Nanobody mutations against a bacterial A-adding tRNA nucleotidyltransferase

The nanobody covers one face of a helix and two neighbouring loops on its target, a bacterial A-adding tRNA nucleotidyltransferase. This surface mixes acidic side chains with small and hydrophobic ones. Every structure and outcome here is a computational prediction, with no experiment behind it.

Target sequence, possibly a single domain: MLVRERMSSPVVTIPRDADYQGALALMQEKRLRRLPVVDRDRRLVGIVAERDLLLAATRYPRAGVDVGEFMATRLVTATPGMDLTGAARLMLEHRVGGLPVLDNGALVGIITESDIFRRFVETQDGA

Starting nanobody: QVQLVESGGGLVQAGGSLRLSCAASGRTSSIIAMGWFRRAPGKEREFVATIYWRVGPTFYTDSVKGRFTISRDHAKNTVSLQMNSLRPEDTAVYYCAAADEFGNFQRPDSYDYWGQGTRVTVSA

Modelled complex:
């Protein structure tokens, strides 16, 4: 089972210079808990989680702070051809709940713990 | 393209109220947020309020919080600014703005479309 078979695509992203309130609004609209953050060239530069943005809202109650101030920049990524076990191992090793998926440097998706758990449940039901 | 037309400006005494409106026309389906900015005599354009179009969160500059309310009407493609408890320092030309891409909406650079402005004068 490969990452491309279970990843979310097309990927929803947010620019690094968007305000964090916009990222929260987008997450609520799309029912997402994480967003890859991109620069002006649409290159992956970080990832933000809903939890981190909600914490930021309590610390910086005034609007106007860019998402880039809160994003994680220590990026762990997957490839479309990576086995799901490999992606799960990276998530455990690096203590992250999701990996942006890059294909030759281009952001093509995101794979999450939920995607992996959903596949695991499906294989149990098929037995 | 999006066109924005403001209305509702005028002269009001301190403590009074005004309601500004901004009608959006053209390709409005792509709008992410709309906002209000103002320019007082001799000053730069400053942020007043923003509303996210689809889900509705609103944000205000500190000096108007509690006095001004931004709202939207999807059926009419309008955004409104209800201005209560007006003060002489609220005197300015008020500009409606709209964005069709995400950005930091306290910054004028994040908005793609601008109205021509409507004058609000608050007398002492």
């Amino acid at each position: 089972m490969l990452v491309r078979e279970r990843m979310s695509s097309p990927v929803v992203t947010i620019p690094r210079d968007a305000d964090y309130q916009g990222a929260l609004a987008l997450m609520q609209e799309k029912r997402l808990r994480r967003l890859p953050v991109v620069d002006r060239d649409r290159r992956l530069v970080g990832i933000v989680a809903e939890r981190d943005l909600l914490l930021a809202a309590t610390r910086y109650p005034r609007a106007g702070v860019d998402v880039g101030e809160f994003m994680a920049t220590r990026l762990v990524t997957a490839t479309p051809g990576m086995d799901l076990t490999g992606a799960a191992r990276l998530m455990l090793e690096h203590r992250v709940g999701g990996l942006p998926v890059l294909d030759n440097g281009a952001l093509v998706g995101i794979i999450t713990e939920s995607d992996i758990f959903r596949r695991f449940v499906e294989t149990q039901d098929g037995a | 393209q999006v066109q924005l037309v403001e209305s509702g400006g005028g002269l009001v005494q301190a403590g009074g109220s005004l309601r500004l409106s901004c009608a959006a026309s053209g390709r409005t389906s792509s709008i992410i947020a709309m906002g209000w900015f103002r320019r007082a005599p001799g000053k730069e354009r400053e942020f007043v309020a923003t509303i996210y179009w689809r889900v509705g969160p609103t944000f205000y500059t500190d000096s108007v919080k509690g006095r001004f309310t931004i709202s939207r009407d999807h059926a009419k493609n309008t955004v409104s600014l209800q201005m209560n408890s007006l003060r002489p320092e609220d005197t300015a030309v008020y500009y409606c703005a709209a964005a069709d891409e995400f950005g930091n909406f306290q910054r004028p650079d994040s908005y793609d479309y601008w109205g021509q402005g409507t004058r609000v004068t608050v007398s002492a």

Numbering runs sequentially along each chain, not by an antibody scheme. All mutations are in the binder, and each candidate is built from and compared with the baseline, the best design so far.

1. Q: In CDR3, R107 forms a salt bridge with target D66. What follows from R to Y at position 107? A: The modelled interface deteriorates sharply, and the binder cannot be placed reliably. Neutral tyrosine cannot replace the charge pairing, which probably explains the loss.

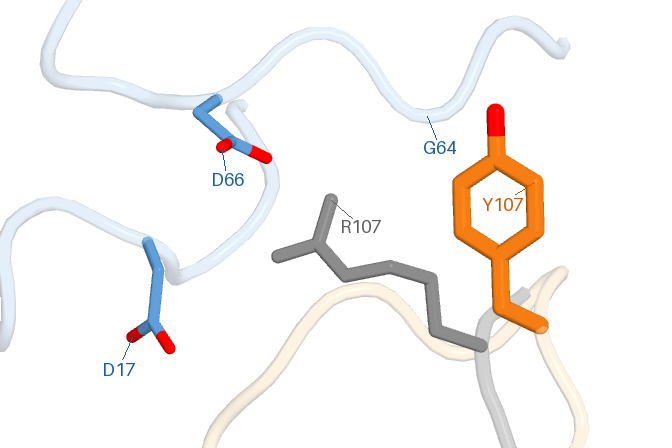
R (gray) to Y (orange) at position 107, with target D17, G64 and D66 in blue. Here and below, any dashes link polar atoms that lie close in one sampled model; a bond that most other predictions lack is treated as absent in the text.

2. Q: F102 rests against target I14, P15, G22 and L26, while the backbone of binder F105 hydrogen-bonds to target D19. How do F to L at position 102 and F to Y at position 105 fare together? A: The candidate scores far below the baseline, with no dependable binding geometry. Leucine may underfill the hydrophobic patch, but either mutation could be responsible.

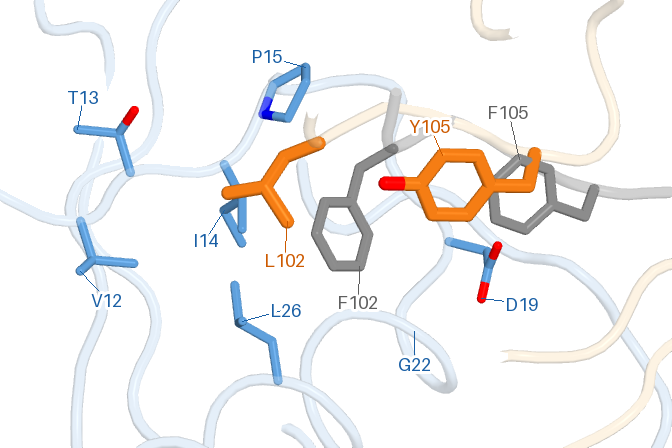
F to L at position 102 and F to Y at position 105, with target I14, P15, D19, G22 and L26.

3. Q: F59 touches target Q21. Binder N104 lies against target D19 and G64, hydrogen-bonding to D66 and the backbones of D17 and G64. What about F to V at position 59 with N to Y at position 104? A: The pair is predicted to be severely damaging, leaving the binder's position uncertain. A bulky ring may disrupt asparagine's polar network, though the valine could also contribute.

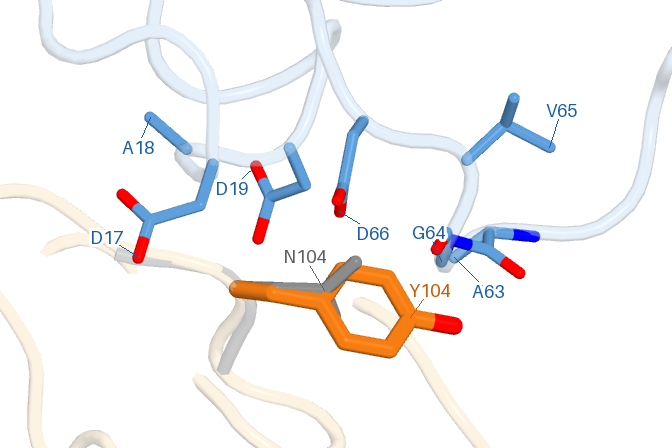
N to Y at position 104, overlaid on the baseline pose, near target D17, D19, G64 and D66.

4. Q: G103 shares a backbone-to-backbone hydrogen bond with target D19. What does G to Y at position 103 do? A: It scores far below the baseline and yields no trustworthy complex. The loop may need glycine's small size or unusual backbone angles.

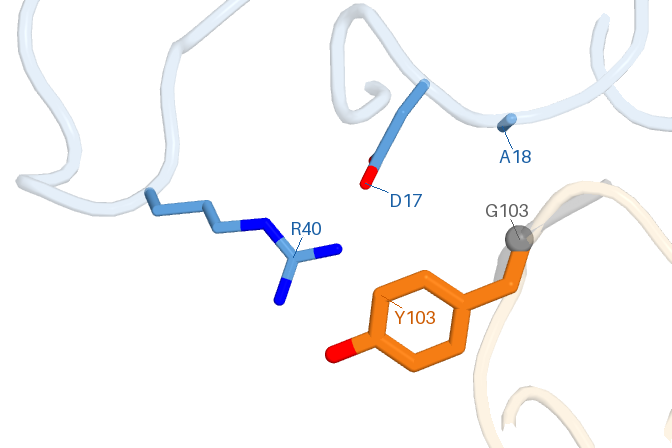
G to Y at position 103, with target D17, A18 and R40.

5. Q: Y52 lies over target Q21, G22 and A25, hydrogen-bonding to D19 and the G22 backbone. Binder R107 pairs with target D66. What comes of Y to S at position 52 plus R to H at position 107? A: The modelled interface deteriorates greatly, and no clear placement emerges. Serine's short reach and histidine's usual neutrality are both plausible causes.

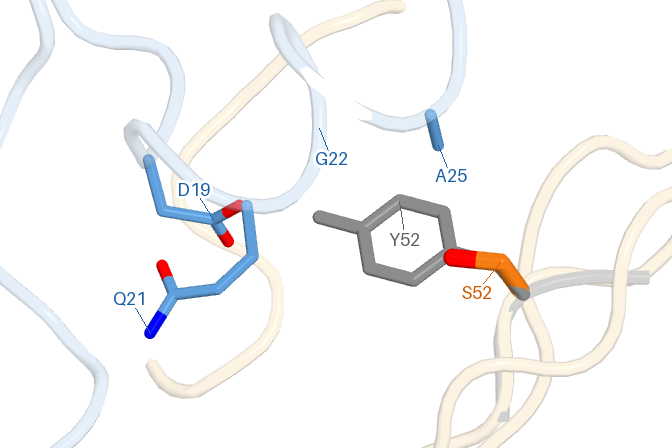
Y to S at position 52, overlaid on the baseline pose, with target D19, Q21, G22 and A25.

6. Q: Q106 sits against target A63 and G64. How does Q to K at position 106 compare? A: It is predicted to be highly damaging, and the binding mode is unresolved. The original contacts do not explain so large an effect.

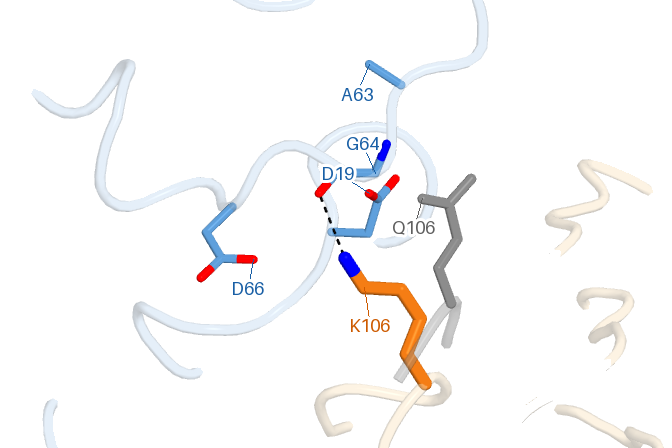
Q to K at position 106, with target D19, A63, G64 and D66.

7. Q: In CDR2, R54 makes a salt bridge with target E29. What happens with R to L at position 54? A: The candidate scores below the baseline. Leucine still touches E29, while binder N104 loses its packing against target D19. Nonpolar contact seems a poor substitute for charge pairing here.

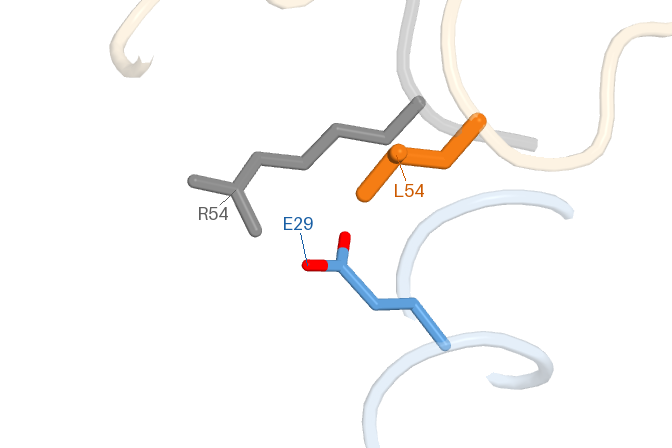
R to L at position 54, beside target E29.

8. Q: Y52 links target D19 to the helix, and binder N104 bridges the two target loops. What is the effect of Y to I at position 52 with N to D at position 104? A: The modelled interface deteriorates drastically, without a credible docked arrangement. Isoleucine lacks the hydroxyl, and aspartate may be repelled by target D17, D19 and D66, but these effects cannot be separated.

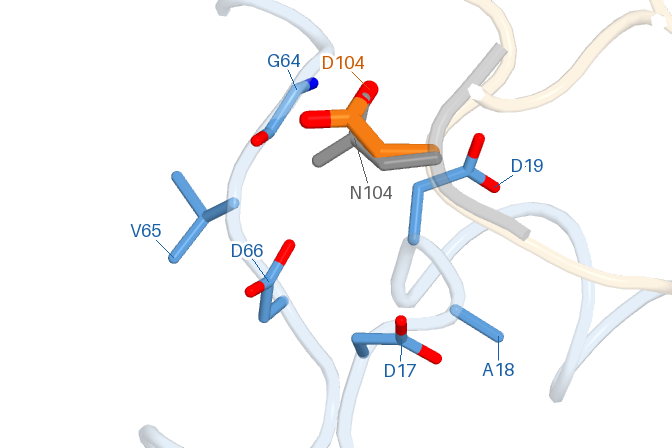
N to D at position 104, overlaid on the baseline pose, among target D17, D19 and D66.

9. Q: F102 covers target I14, P15, G22 and L26. What results from F to Y at position 102? A: The modelled interface improves, and this candidate becomes the baseline. Tyrosine touches the same residues, so its ring appears to preserve the hydrophobic fit. The contacts do not reveal why the hydroxyl helps.

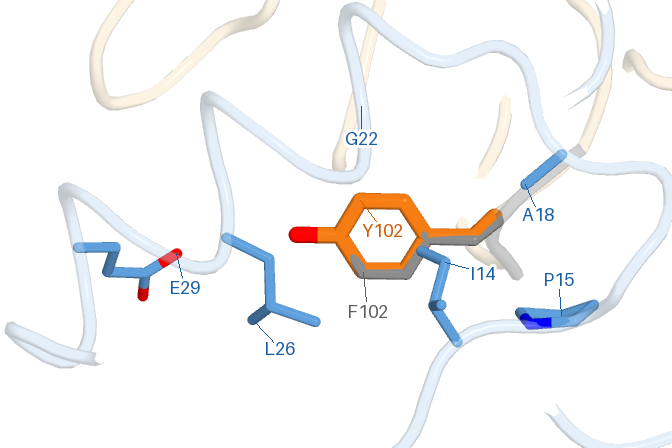
F to Y at position 102, with target I14, P15, G22 and L26.

10. Q: In the baseline carrying Y102, V55 touches target Q28 and E29. How does V to A at position 55 fare? A: It is predicted to be tolerated, scoring about level, and is not kept. Alanine contacts target A25, which binder Y52 ceases to touch. Valine's extra bulk apparently contributes little.

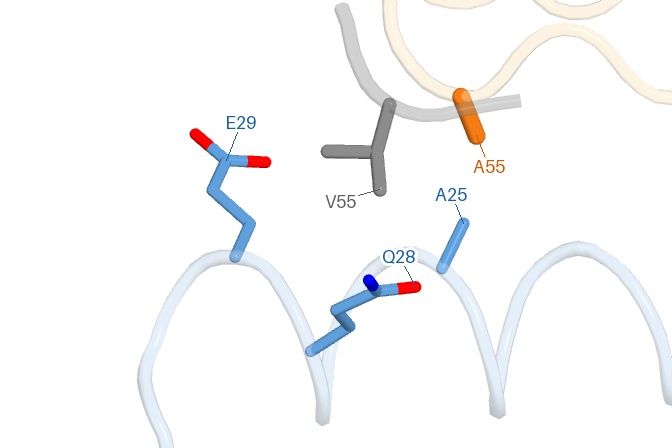
V to A at position 55, with target A25, Q28 and E29.

11. Q: F105 hydrogen-bonds to target D19 through its backbone. What does F to N at position 105 bring? A: Heavy damage is predicted, and the binder has no reliable orientation. The backbone contact alone cannot explain this; a hydrophobic side chain may help support the binder's own loop.

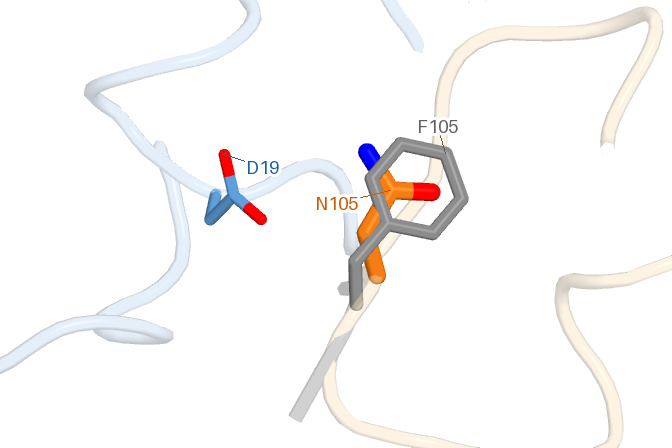
F to N at position 105, beside target D19.

12. Q: Y52 lies along the target helix and hydrogen-bonds to target D19 and the G22 backbone. What about Y to F at position 52? A: This candidate scores far below the baseline, with its placement in doubt. Only the hydroxyl is removed, which suggests that its hydrogen bonds help anchor the interface.

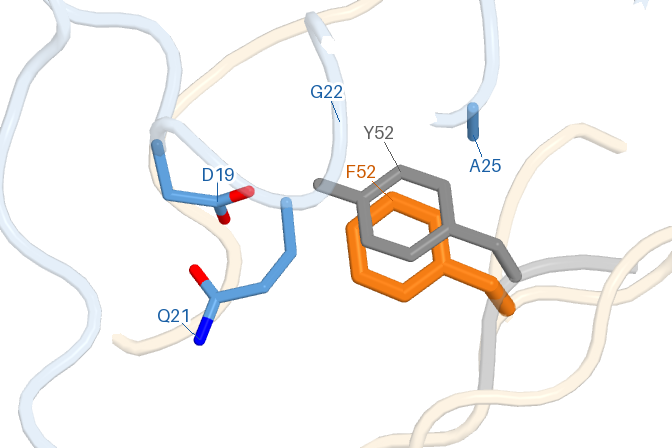
Y to F at position 52, with target D19, Q21, G22 and A25.

13. Q: Binder Y52 and N104 hydrogen-bond to target D19 and D66, respectively. What follows from Y to R at position 52 with N to M at position 104? A: The combination is predicted to be very damaging, and no convincing complex forms. Arginine may not reproduce tyrosine's geometry, and methionine lacks asparagine's amide; either could account for the result.

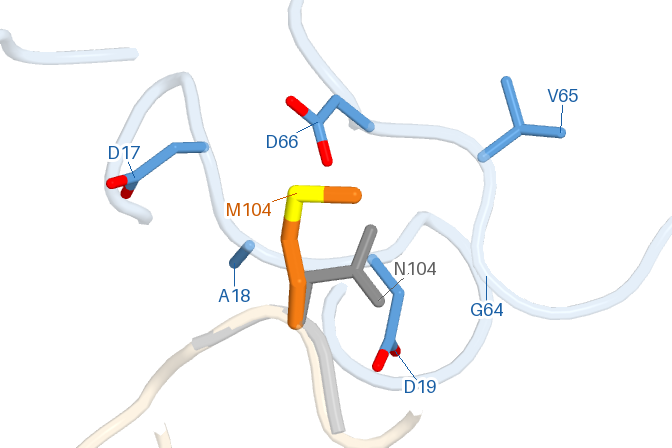
N to M at position 104, overlaid on the baseline pose, with target D17, D19, G64 and D66.

14. Q: R54 touches and forms a salt bridge with target E29, while the binder's F105 backbone bonds to target D19. How do R to M at position 54 and F to L at position 105 compare? A: The modelled interface deteriorates greatly. Methionine touches E29 without a salt bridge, and leucine keeps the backbone bond. Binder Y52 and R107 lose hydrogen bonds to the target's G22 and D17 backbones, respectively, and binder N104 stops packing against D19. The missing charge probably contributes, but leucine's share is unknown.

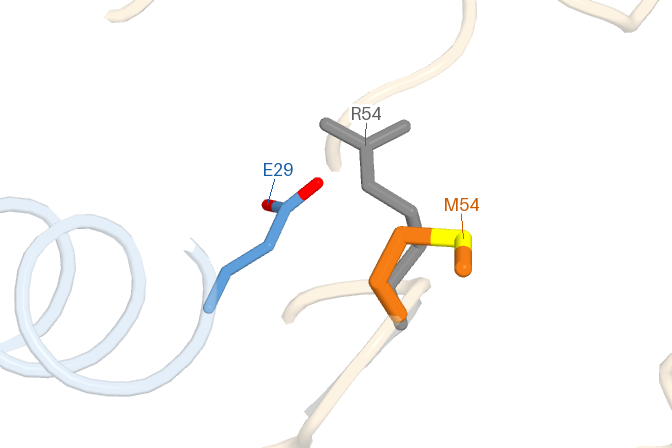
R to M at position 54, beside target E29.

15. Q: N104 hydrogen-bonds to target D17, G64 and D66, while binder R107 engages target D66 and the D17 backbone. What comes of N to S at position 104 with R to H at position 107? A: The candidate scores below the baseline. Serine only grazes the target loops, histidine makes no lasting contact, and binder Q106 loses a hydrogen bond to the target's A63 backbone. Shorter reach and reduced charge probably loosen this network, though neither mutation is isolated.

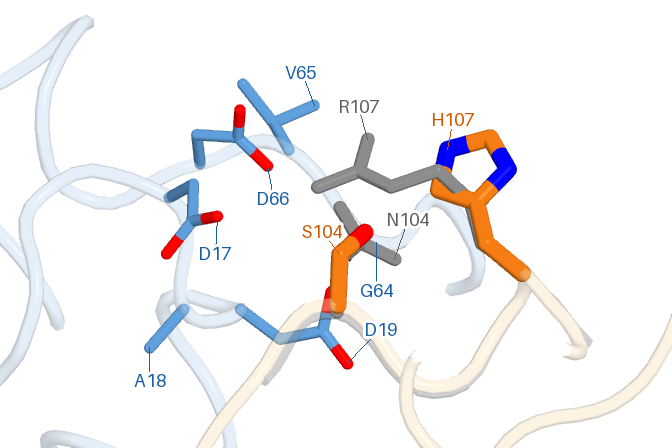
N to S at position 104 and R to H at position 107, with target D17, D19, G64 and D66.

16. Q: P57 in CDR2 rests on target A25, and the binder's F105 backbone bonds to target D19. What happens with P to K at position 57 and F to M at position 105? A: The pair is predicted to be advantageous and joins the baseline. Lysine lies against target Q21 and L24, and methionine retains the backbone bond. Binder Y52 loses its bond to the target's G22 backbone, and binder N104 its packing against D19. Lysine's reach along the helix or methionine's flexibility may outweigh those losses, but neither can be credited alone.

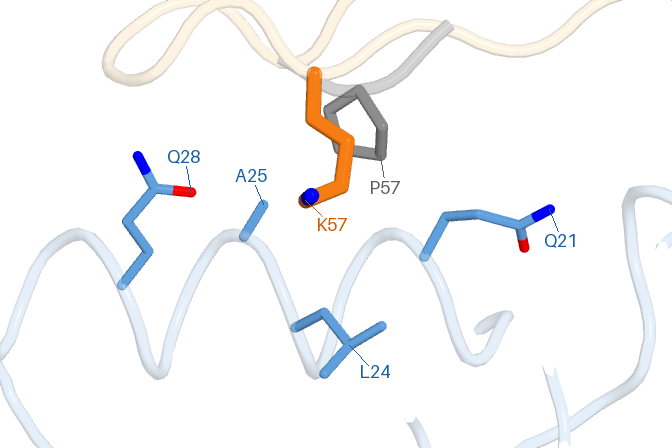
P to K at position 57, with target Q21, L24, A25 and Q28.

The best design carries P to K at position 57, F to Y at position 102 and F to M at position 105. It scores far above the starting nanobody, and its interface is predicted with confidence.

Final nanobody: QVQLVESGGGLVQAGGSLRLSCAASGRTSSIIAMGWFRRAPGKEREFVATIYWRVGKTFYTDSVKGRFTISRDHAKNTVSLQMNSLRPEDTAVYYCAAADEYGNMQRPDSYDYWGQGTRVTVSA

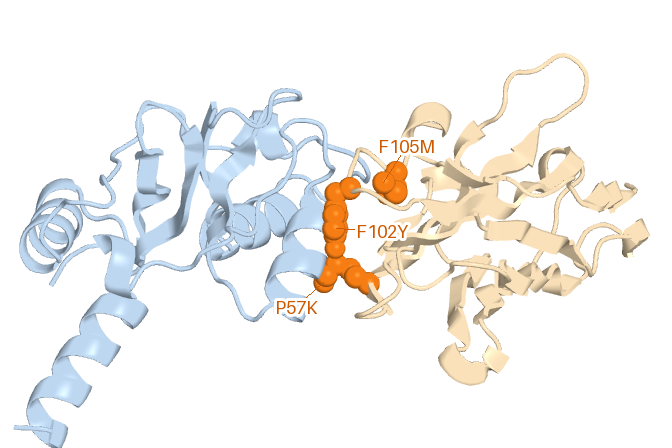
The final complex, with the target pale blue, the binder pale orange and the mutated side chains as orange spheres.

Against this target, the predictions favor a polar network around its D17, D19 and D66. The binder supplies this through the hydroxyl of Y52, the backbone of positions 103 to 105, the amide of N104 and the positive charge of R107. Glycine is preferred to tyrosine at position 103, and position 105 appears to suit a hydrophobic residue such as phenylalanine or methionine.

Along the target helix, the predictions favor an aromatic ring at binder position 102, preferably tyrosine, and arginine at position 54 to pair with target E29. Binder position 55 accepts valine or alanine, while lysine at 57 is supported only alongside methionine at 105.

The clearest changes to avoid in the binder are removing the hydroxyl at 52 or the charge at 54 or 107, adding bulk at 103, and placing asparagine at 105 or lysine at 106. Replacing N104 also looks unfavorable, although that evidence comes entirely from paired mutations.